# Mutating a nanobody against an HxlR-type helix-turn-helix protein

The target is an HTH hxlR-type domain-containing protein from Pseudomonadota.

Target sequence: MPCAADRLLRKLWGQWKTHVIYVLGEQQACRFGVLRRRIAGISPKVLTTRLRELEADGLVWREQENSIPPKVTYGLTKAGRAVHAVLKDIEQIDL

Starting nanobody, numbered sequentially along the chain: EVQLVESGGGVVQPGGSLRLSCVASRIDFILEYVAWYRQTPGNQRDWLATILSSGNPYYADSVKGRFTVSRDNAKNTVYLQMNSLRPEDTALYYCRDLLTGYWGQGTLVTVSS

Structure prediction before any mutation:
Amino acid sequence: MPCAADRLLRKLWGQWKTHVIYVLGEQQACRFGVLRRRIAGISPKVLTTRLRELEADGLVWREQENSIPPKVTYGLTKAGRAVHAVLKDIEQIDL
Amino acid sequence: EVQLVESGGGVVQPGGSLRLSCVASRIDFILEYVAWYRQTPGNQRDWLATILSSGNPYYADSVKGRFTVSRDNAKNTVYLQMNSLRPEDTALYYCRDLLTGYWGQGTLVTVSS
């Protein structure tokens, strides 16, 4: 029977998702272009897909501004901030 | 070069209310994505609420239903309305601009029993 931790880890499945959460935890809120530049090797298509998945799972909020050109900004939700804190703790494990 | 400035802190009785304000030190700096935090001595700053440029808000569970974040774009000001205050809400309250990471210096809220 999957526990709550297993359900959470399944939401983080997929290349680049933890990178996105790390960047948003450190940068607070980011425009799409900033995220792409911070994550070396990610294509715009893959980044868009990962952000949509994170938004659907309630970890990331998204806002498109009605400027010209349109600007899209991303940040962590309450749950996303909690996940970021866990990832920071994992980072401290010395193996 | 840009600092955020919080105001509206003070001393209130339990069950009371306060409204905090957040503005930028320069009039040409537009607040777009702002979050409120609080800090007690010896602890990290705790996230409380975020307001997006659209006005869409997000809240920590600890304050949901008691605190309301709002904005007045004409005044370039973000507010935190705090209701049903409790002694554990006593803290130094900060706003933060999320695109730049700039903080304010904080405004003290004391809820005395």

All structures and effects on binding described here are computational predictions, not measurements.

## 1. Ile30Arg

The Ile30Arg mutant, modelled with the target, is seemingly a weaker binder than the starting design, which remains the running best. The binder's Ile30, in CDR1, has no stable contact with the target, yet with arginine there the complex cannot be placed reliably. The contacts do not explain the loss.

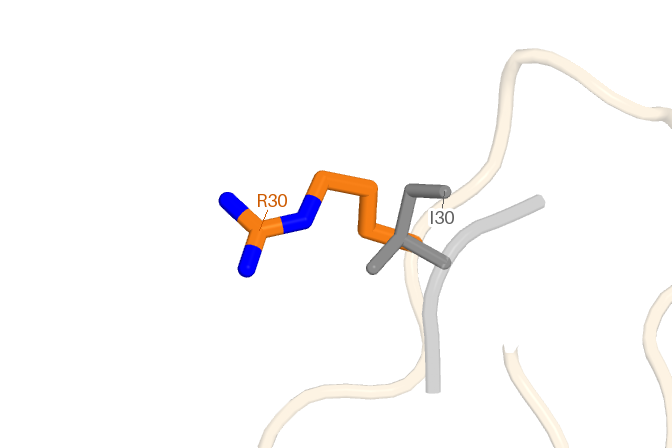
Ile30Arg, with the old side chain in gray and the new in orange; target residues, blue in the close-ups, are too distant to appear here. The close-ups each come from a single predicted structure, whose polar contacts are dashed; only those that persist from model to model count as bonds in the text.

## 2. Glu32Val and Ser53Gly

With Glu32Val and Ser53Gly, the binder is predicted to hold more loosely than the running best. Its Glu32 forms a salt bridge with target Arg31, while Ser53, in CDR2, hydrogen-bonds to target Glu63 through both backbone and side chain. The mutant removes both polar side chains and has no dependable binding mode. Neither mutation can be blamed individually, and both are dropped.

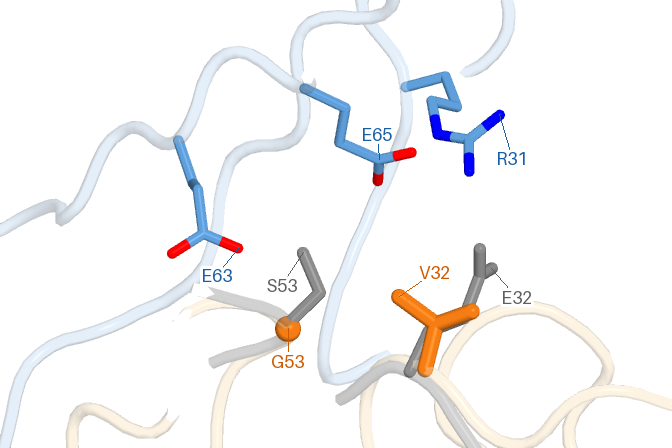
Glu32Val and Ser53Gly, with target Arg31, Glu63 and Glu65.

## 3. Ser54Thr

The binder with Ser54Thr is expected to underperform the running best. Ser54, in CDR2, also uses backbone and side chain to hydrogen-bond with target Glu63. Threonine keeps the hydroxyl, but the predicted complex becomes uncertain, perhaps because the added methyl group disturbs the bonding geometry. Serine stays.

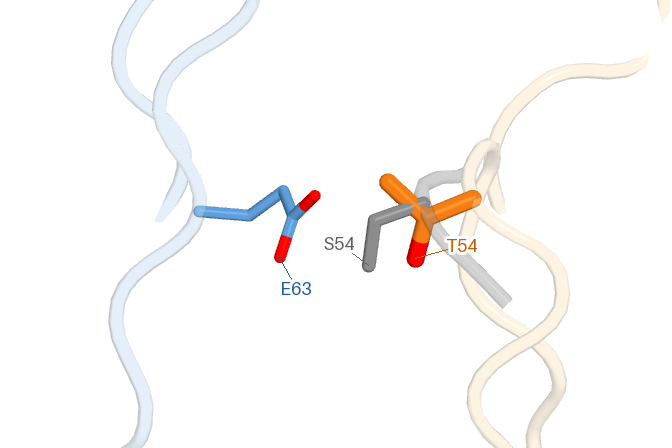
Ser54Thr, with target Glu63.

## 4. Leu98Thr

Modelling of Leu98Thr indicates impaired binding. The binder's Leu98, in CDR3, rests against Gln28 in a target loop. Threonine is shorter and more polar, so it may cover this surface poorly, although no trustworthy structure emerges to show it. Leucine is retained.

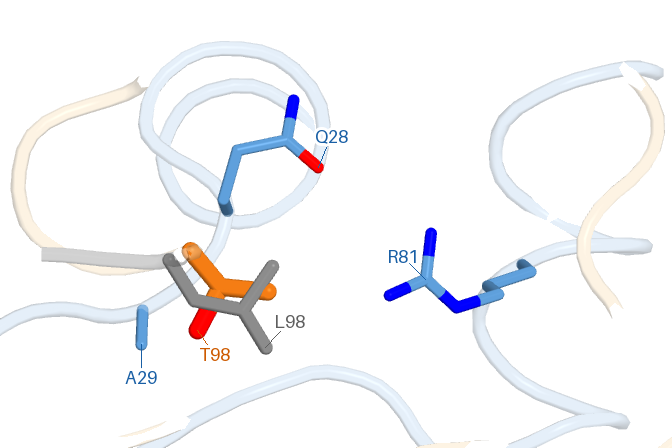
Leu98Thr, overlaid on the earlier design's pose, with target Gln28, Ala29 and Arg81.

## 5. Glu32Tyr and Tyr59Asn

The mutant carrying Glu32Tyr and Tyr59Asn appears, in the model, to bind about as well as the running best. The binder's Glu32 pairs with target Arg31 but also lies near the like-charged target Glu65. Tyrosine gives up both attraction and repulsion and leans against Glu65, plausibly an even trade. Binder position 59 only grazes target Lys78 with either residue. Neither mutation is kept.

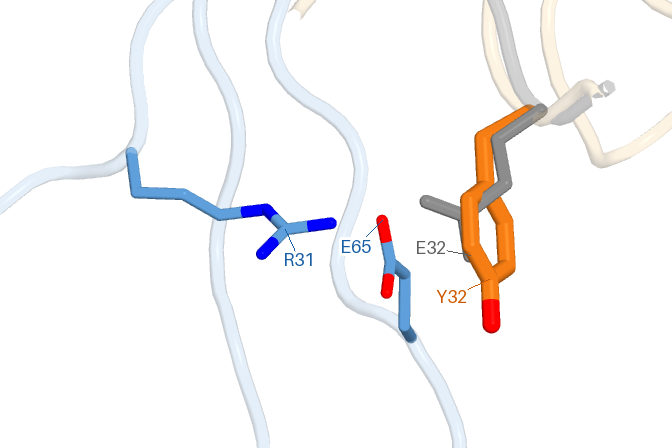
Glu32Tyr, with target Arg31 and Glu65.

## 6. Leu98Ile

Leu98Ile is predicted to loosen binding. Isoleucine matches leucine in size and hydrophobicity, yet the binder's contact with target Gln28 gives way to an unsettled complex. Like threonine, isoleucine branches next to the backbone, which suggests that shape matters here. The running best is unchanged.

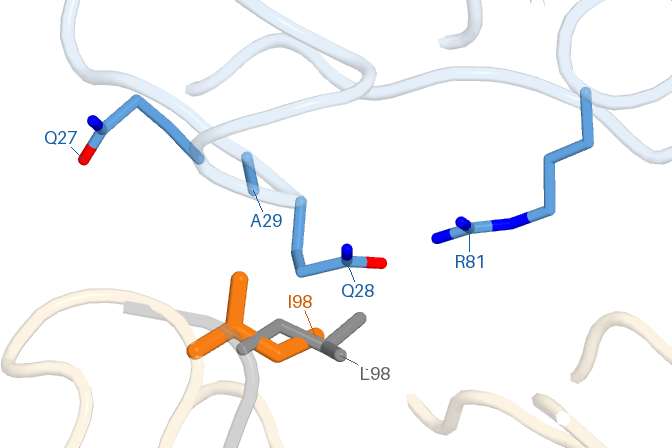
Leu98Ile, with target Gln27, Gln28, Ala29 and Arg81.

## 7. Arg96Ile and Leu98Phe

The binder with Arg96Ile and Leu98Phe falls short of the running best in predicted binding. Both original CDR3 residues lie against target Gln28, and the mutant finds no convincing position on the target. Lost polarity at 96, added bulk at 98, or both could be responsible. The pair is discarded.

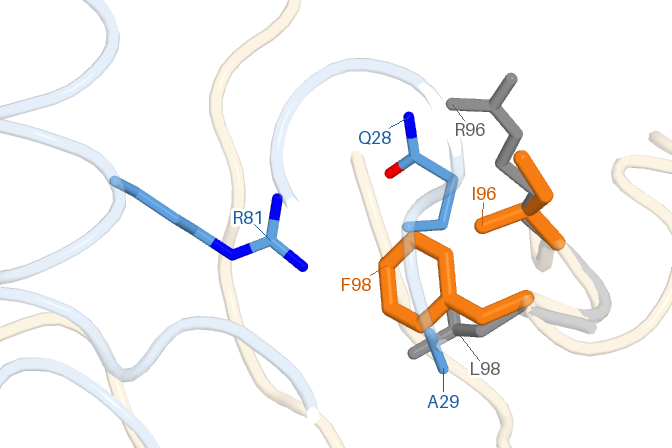
Arg96Ile and Leu98Phe, overlaid on the earlier design's pose, with target Gln28, Ala29 and Arg81.

## 8. Ser53Ile

For Ser53Ile, the model reports improved binding. Binder position 53 loses its side-chain hydrogen bond to target Glu63, keeps the backbone one, and now contacts target Glu65. A glutamate has nonpolar carbons beneath its charged tip, and covering them may be worth more than the serine's bond. This mutant becomes the running best.

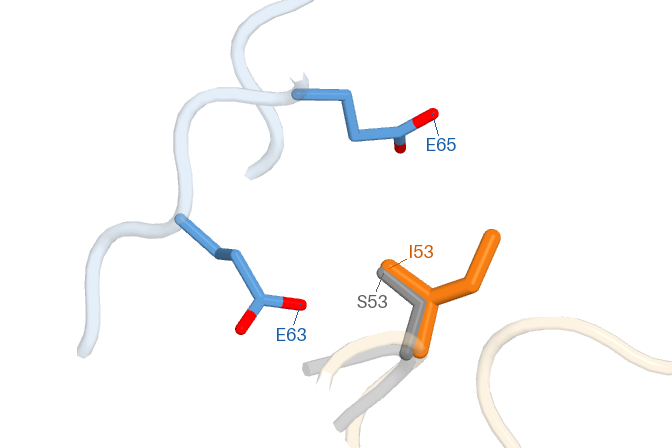
Ser53Ile, with target Glu63 and Glu65.

## 9. Asn56Arg

The Asn56Arg mutant is seemingly a stronger binder in the modelled complex. Asn56, in CDR2, makes no lasting contact, whereas the longer arginine hydrogen-bonds to the backbone of target Arg62. The extra reach toward this strand apparently outweighs the loss of a hydrogen bond between binder Tyr33 and target Glu63. Arg56 joins Ile53 in the running best.

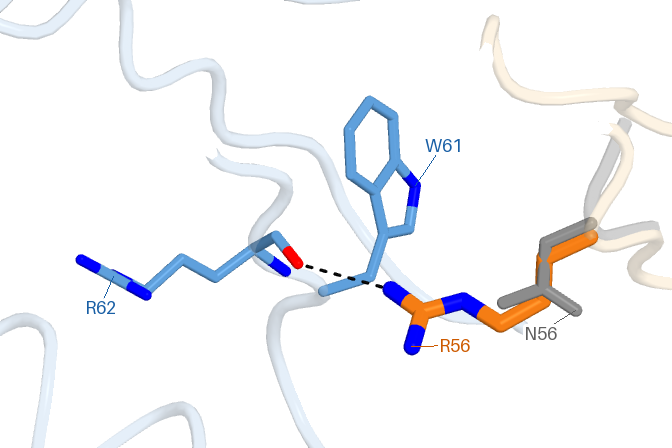
Asn56Arg, with target Trp61 and Arg62.

## 10. Thr50His

With Thr50His, predicted binding is far looser than that of the running best. Thr50, in CDR2, merely brushes target Arg81. Histidine presses against target Trp61 and hydrogen-bonds to it, and binder Tyr33 regains its bond to target Glu63. These apparent gains do not account for the result, and the mutation is set aside.

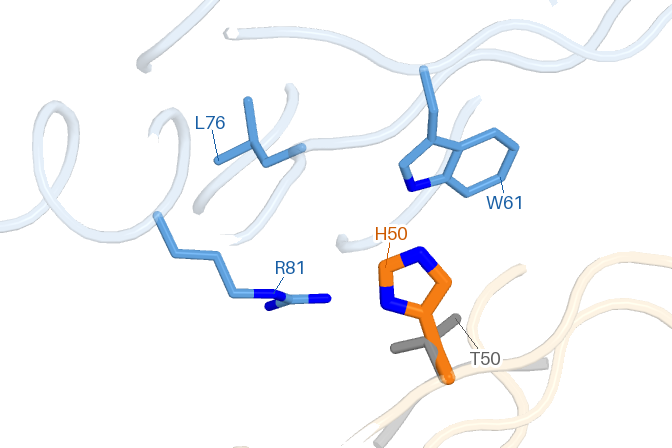
Thr50His, with target Trp61, Leu76 and Arg81.

## 11. Tyr58Glu and Tyr59Leu

The binder with Tyr58Glu and Tyr59Leu is predicted to outbind the running best. In CDR2, Tyr58 lies against target Trp61. Glutamate instead contacts target Thr77 and Lys78 and hydrogen-bonds to the Lys78 backbone, near the start of a helix, where negative charge is often favorable. Leu59, like the tyrosine, scarcely meets Lys78.

Elsewhere, binder Arg56 loses its bond to target Arg62, and binder Lys64 comes near the like-charged Lys78. The contacts suggest Glu58 as the source of the gain, but it is not tested alone. Both mutations are carried forward.

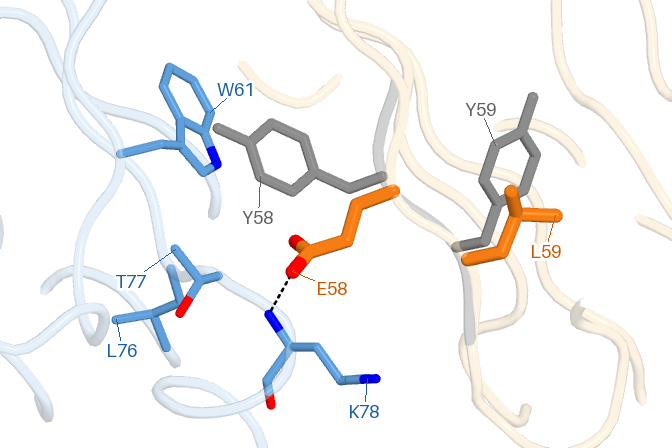
Tyr58Glu and Tyr59Leu, with target Trp61, Leu76, Thr77 and Lys78.

## 12. Leu99Phe

Modelling of Leu99Phe indicates severely impaired binding. The binder's Leu99, in CDR3, sits against target Ala29, and phenylalanine extends that contact to target Arg31 and Thr73. A wider contact need not be a better fit, and the rigid ring may crowd this site. Leucine stays.

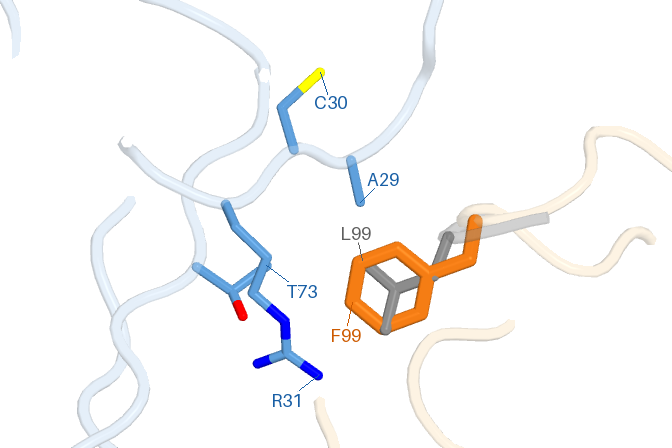
Leu99Phe, with target Ala29, Cys30, Arg31 and Thr73.

## 13. Arg96Asp

The Arg96Asp mutant, modelled with the target, appears to be a much weaker binder. Arginine at this binder position contacts target Gln28. With aspartate, the nanobody docks differently, and the new side chain forms a salt bridge with target Lys78. That bridge belongs to another arrangement and does not seem to replace what is lost. The mutation is rejected.

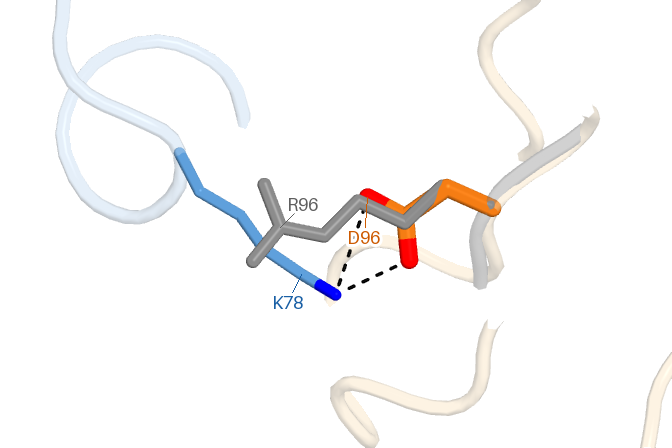
Arg96Asp, with the old binder overlaid on the new pose and target Lys78 shown.

## 14. Leu98Met

Leu98Met is expected to bind far more loosely than the running best, in which Leu98 contacts target Gln28 and shares a backbone-to-backbone hydrogen bond with target Ala29. Methionine preserves both and adds contact with Ala29, so the contacts offer no explanation. As with the other replacements here, leucine's particular shape may be what is missing. It is retained.

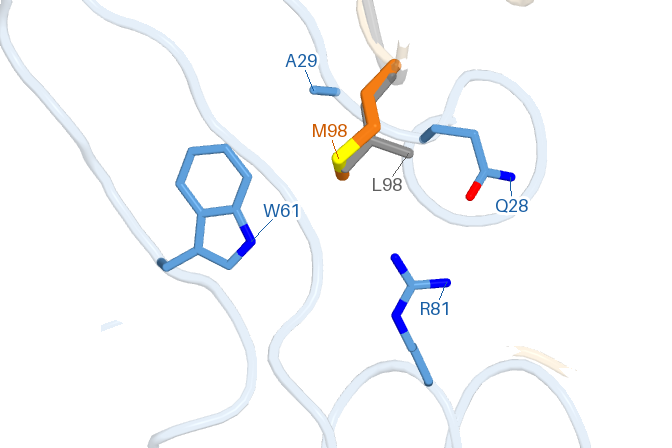
Leu98Met, with target Gln28, Ala29, Trp61 and Arg81.

## 15. Tyr33Ile

The binder with Tyr33Ile is predicted to underperform the running best by a wide margin. Tyr33, in CDR1, spans target Trp61, Glu63 and Thr73 and hydrogen-bonds to target Glu65. Isoleucine keeps Trp61 and Thr73 but loses both glutamates, presumably for lack of the ring's reach and hydroxyl.

Binder Ile53 recovers a backbone bond to Glu63 that had lapsed, and binder Lys64 moves away from target Lys78, but these changes apparently cannot compensate. Tyrosine stays.

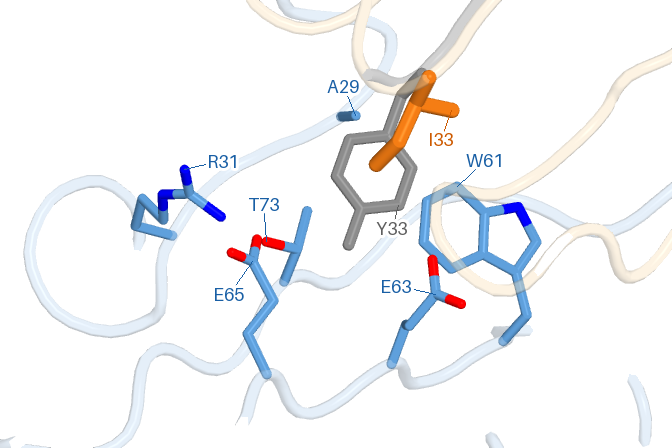
Tyr33Ile, with target Trp61, Glu63, Glu65 and Thr73.

## 16. Arg96Met

For Arg96Met, the model reports greatly impaired binding. Methionine keeps much of arginine's length, but the binder's contact with target Gln28 gives way to a poorly defined complex. Together with the aspartate result, this suggests that the position needs arginine's charged, hydrogen-bonding tip. The running best stands.

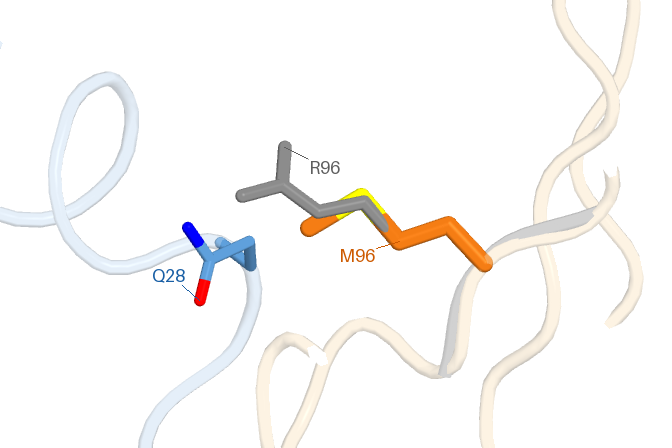
Arg96Met, overlaid on the earlier design's pose, with target Gln28.

## 17. Thr50His

The Thr50His mutant, now made on the running best containing Glu58 and Leu59, is modelled as a stronger binder. Where threonine skims target Arg81, histidine lightly touches target Trp61, Leu76, Thr77 and Arg81. Binder Arg56 also gains a salt bridge with target Glu63.

The backgrounds of mutants 10 and 17 differ only at positions 58 and 59, so the effect of histidine depends on that pair. Perhaps removing Tyr58 from beside Trp61 leaves room for it. His50 is kept.

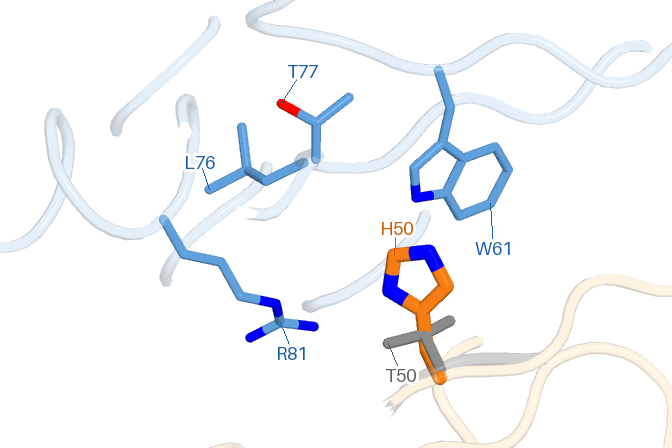
Thr50His, with target Trp61, Leu76, Thr77 and Arg81.

## 18. Glu32Lys and Val34Ile

With Glu32Lys and Val34Ile, predicted binding is on par with the running best. Lysine reverses the charge relationships at binder position 32: it forms a salt bridge with target Glu65 but lies near the positive target residues Arg31 and Lys71. Either charge thus meets both attraction and repulsion, which may explain the tie. Binder position 34 makes no persistent contact with either residue. Neither mutation is adopted.

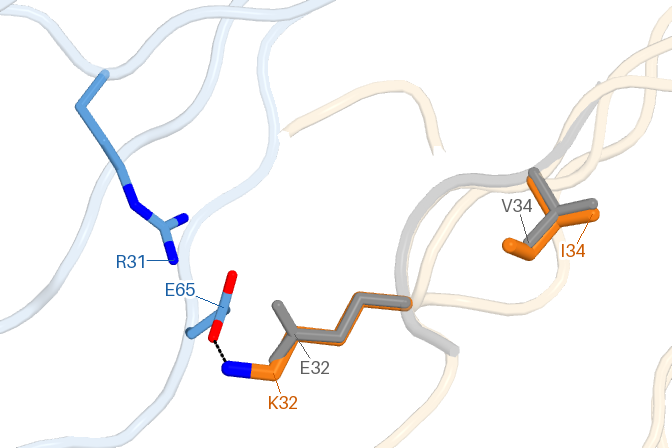
Glu32Lys and Val34Ile, with target Arg31 and Glu65.

## The best design and what the target favors

Mutant 17 is the best overall, combining Thr50His, Ser53Ile, Asn56Arg, Tyr58Glu and Tyr59Leu. Its interface is modelled with confidence, and its predicted binding is far better than that of the starting design.

Final sequence: EVQLVESGGGVVQPGGSLRLSCVASRIDFILEYVAWYRQTPGNQRDWLAHILISGRPELADSVKGRFTVSRDNAKNTVYLQMNSLRPEDTALYYCRDLLTGYWGQGTLVTVSS

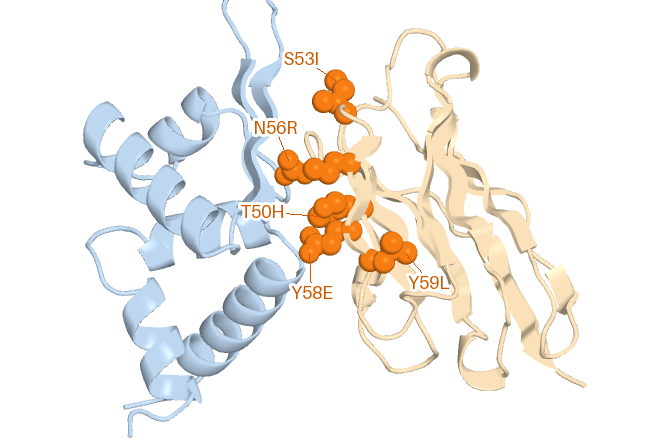
The whole final complex, with the target in pale blue, the binder in pale orange and the side chains that differ from the start as orange spheres.

Along the target strands bearing Trp61, Glu63, Glu65 and Thr73, the predictions favor nonpolar coverage combined with well-placed polar groups. The binder's Tyr33 supplies both, Leu52 and Ile53 add packing, the small Ser54 hydrogen-bonds to Glu63, and Arg56 offers it an opposite charge.

At the target's Gln28–Ala29 loop, they favor the binder's original Arg96, Leu98 and Leu99. Arginine both contacts and hydrogen-bonds to Gln28 in the final model, while the leucines appear to provide the preferred shape.

Around target Thr77, Lys78 and Arg81, the favored design places acidic Glu58 and Asp61 beside the lysine. The aromatic framework residues Tyr37 and Trp47 also engage this helix, although they and Asp61 are never varied. His50 is favored only in the presence of Glu58 and Leu59.

Binder position 32 faces mixed charges and seems to tolerate tyrosine or lysine, each tested with a second mutation. The predictions argue against arginine at 30, isoleucine at 33, threonine at 54, acidic or nonpolar residues at 96, phenylalanine at 99, and even conservative replacements for Leu98.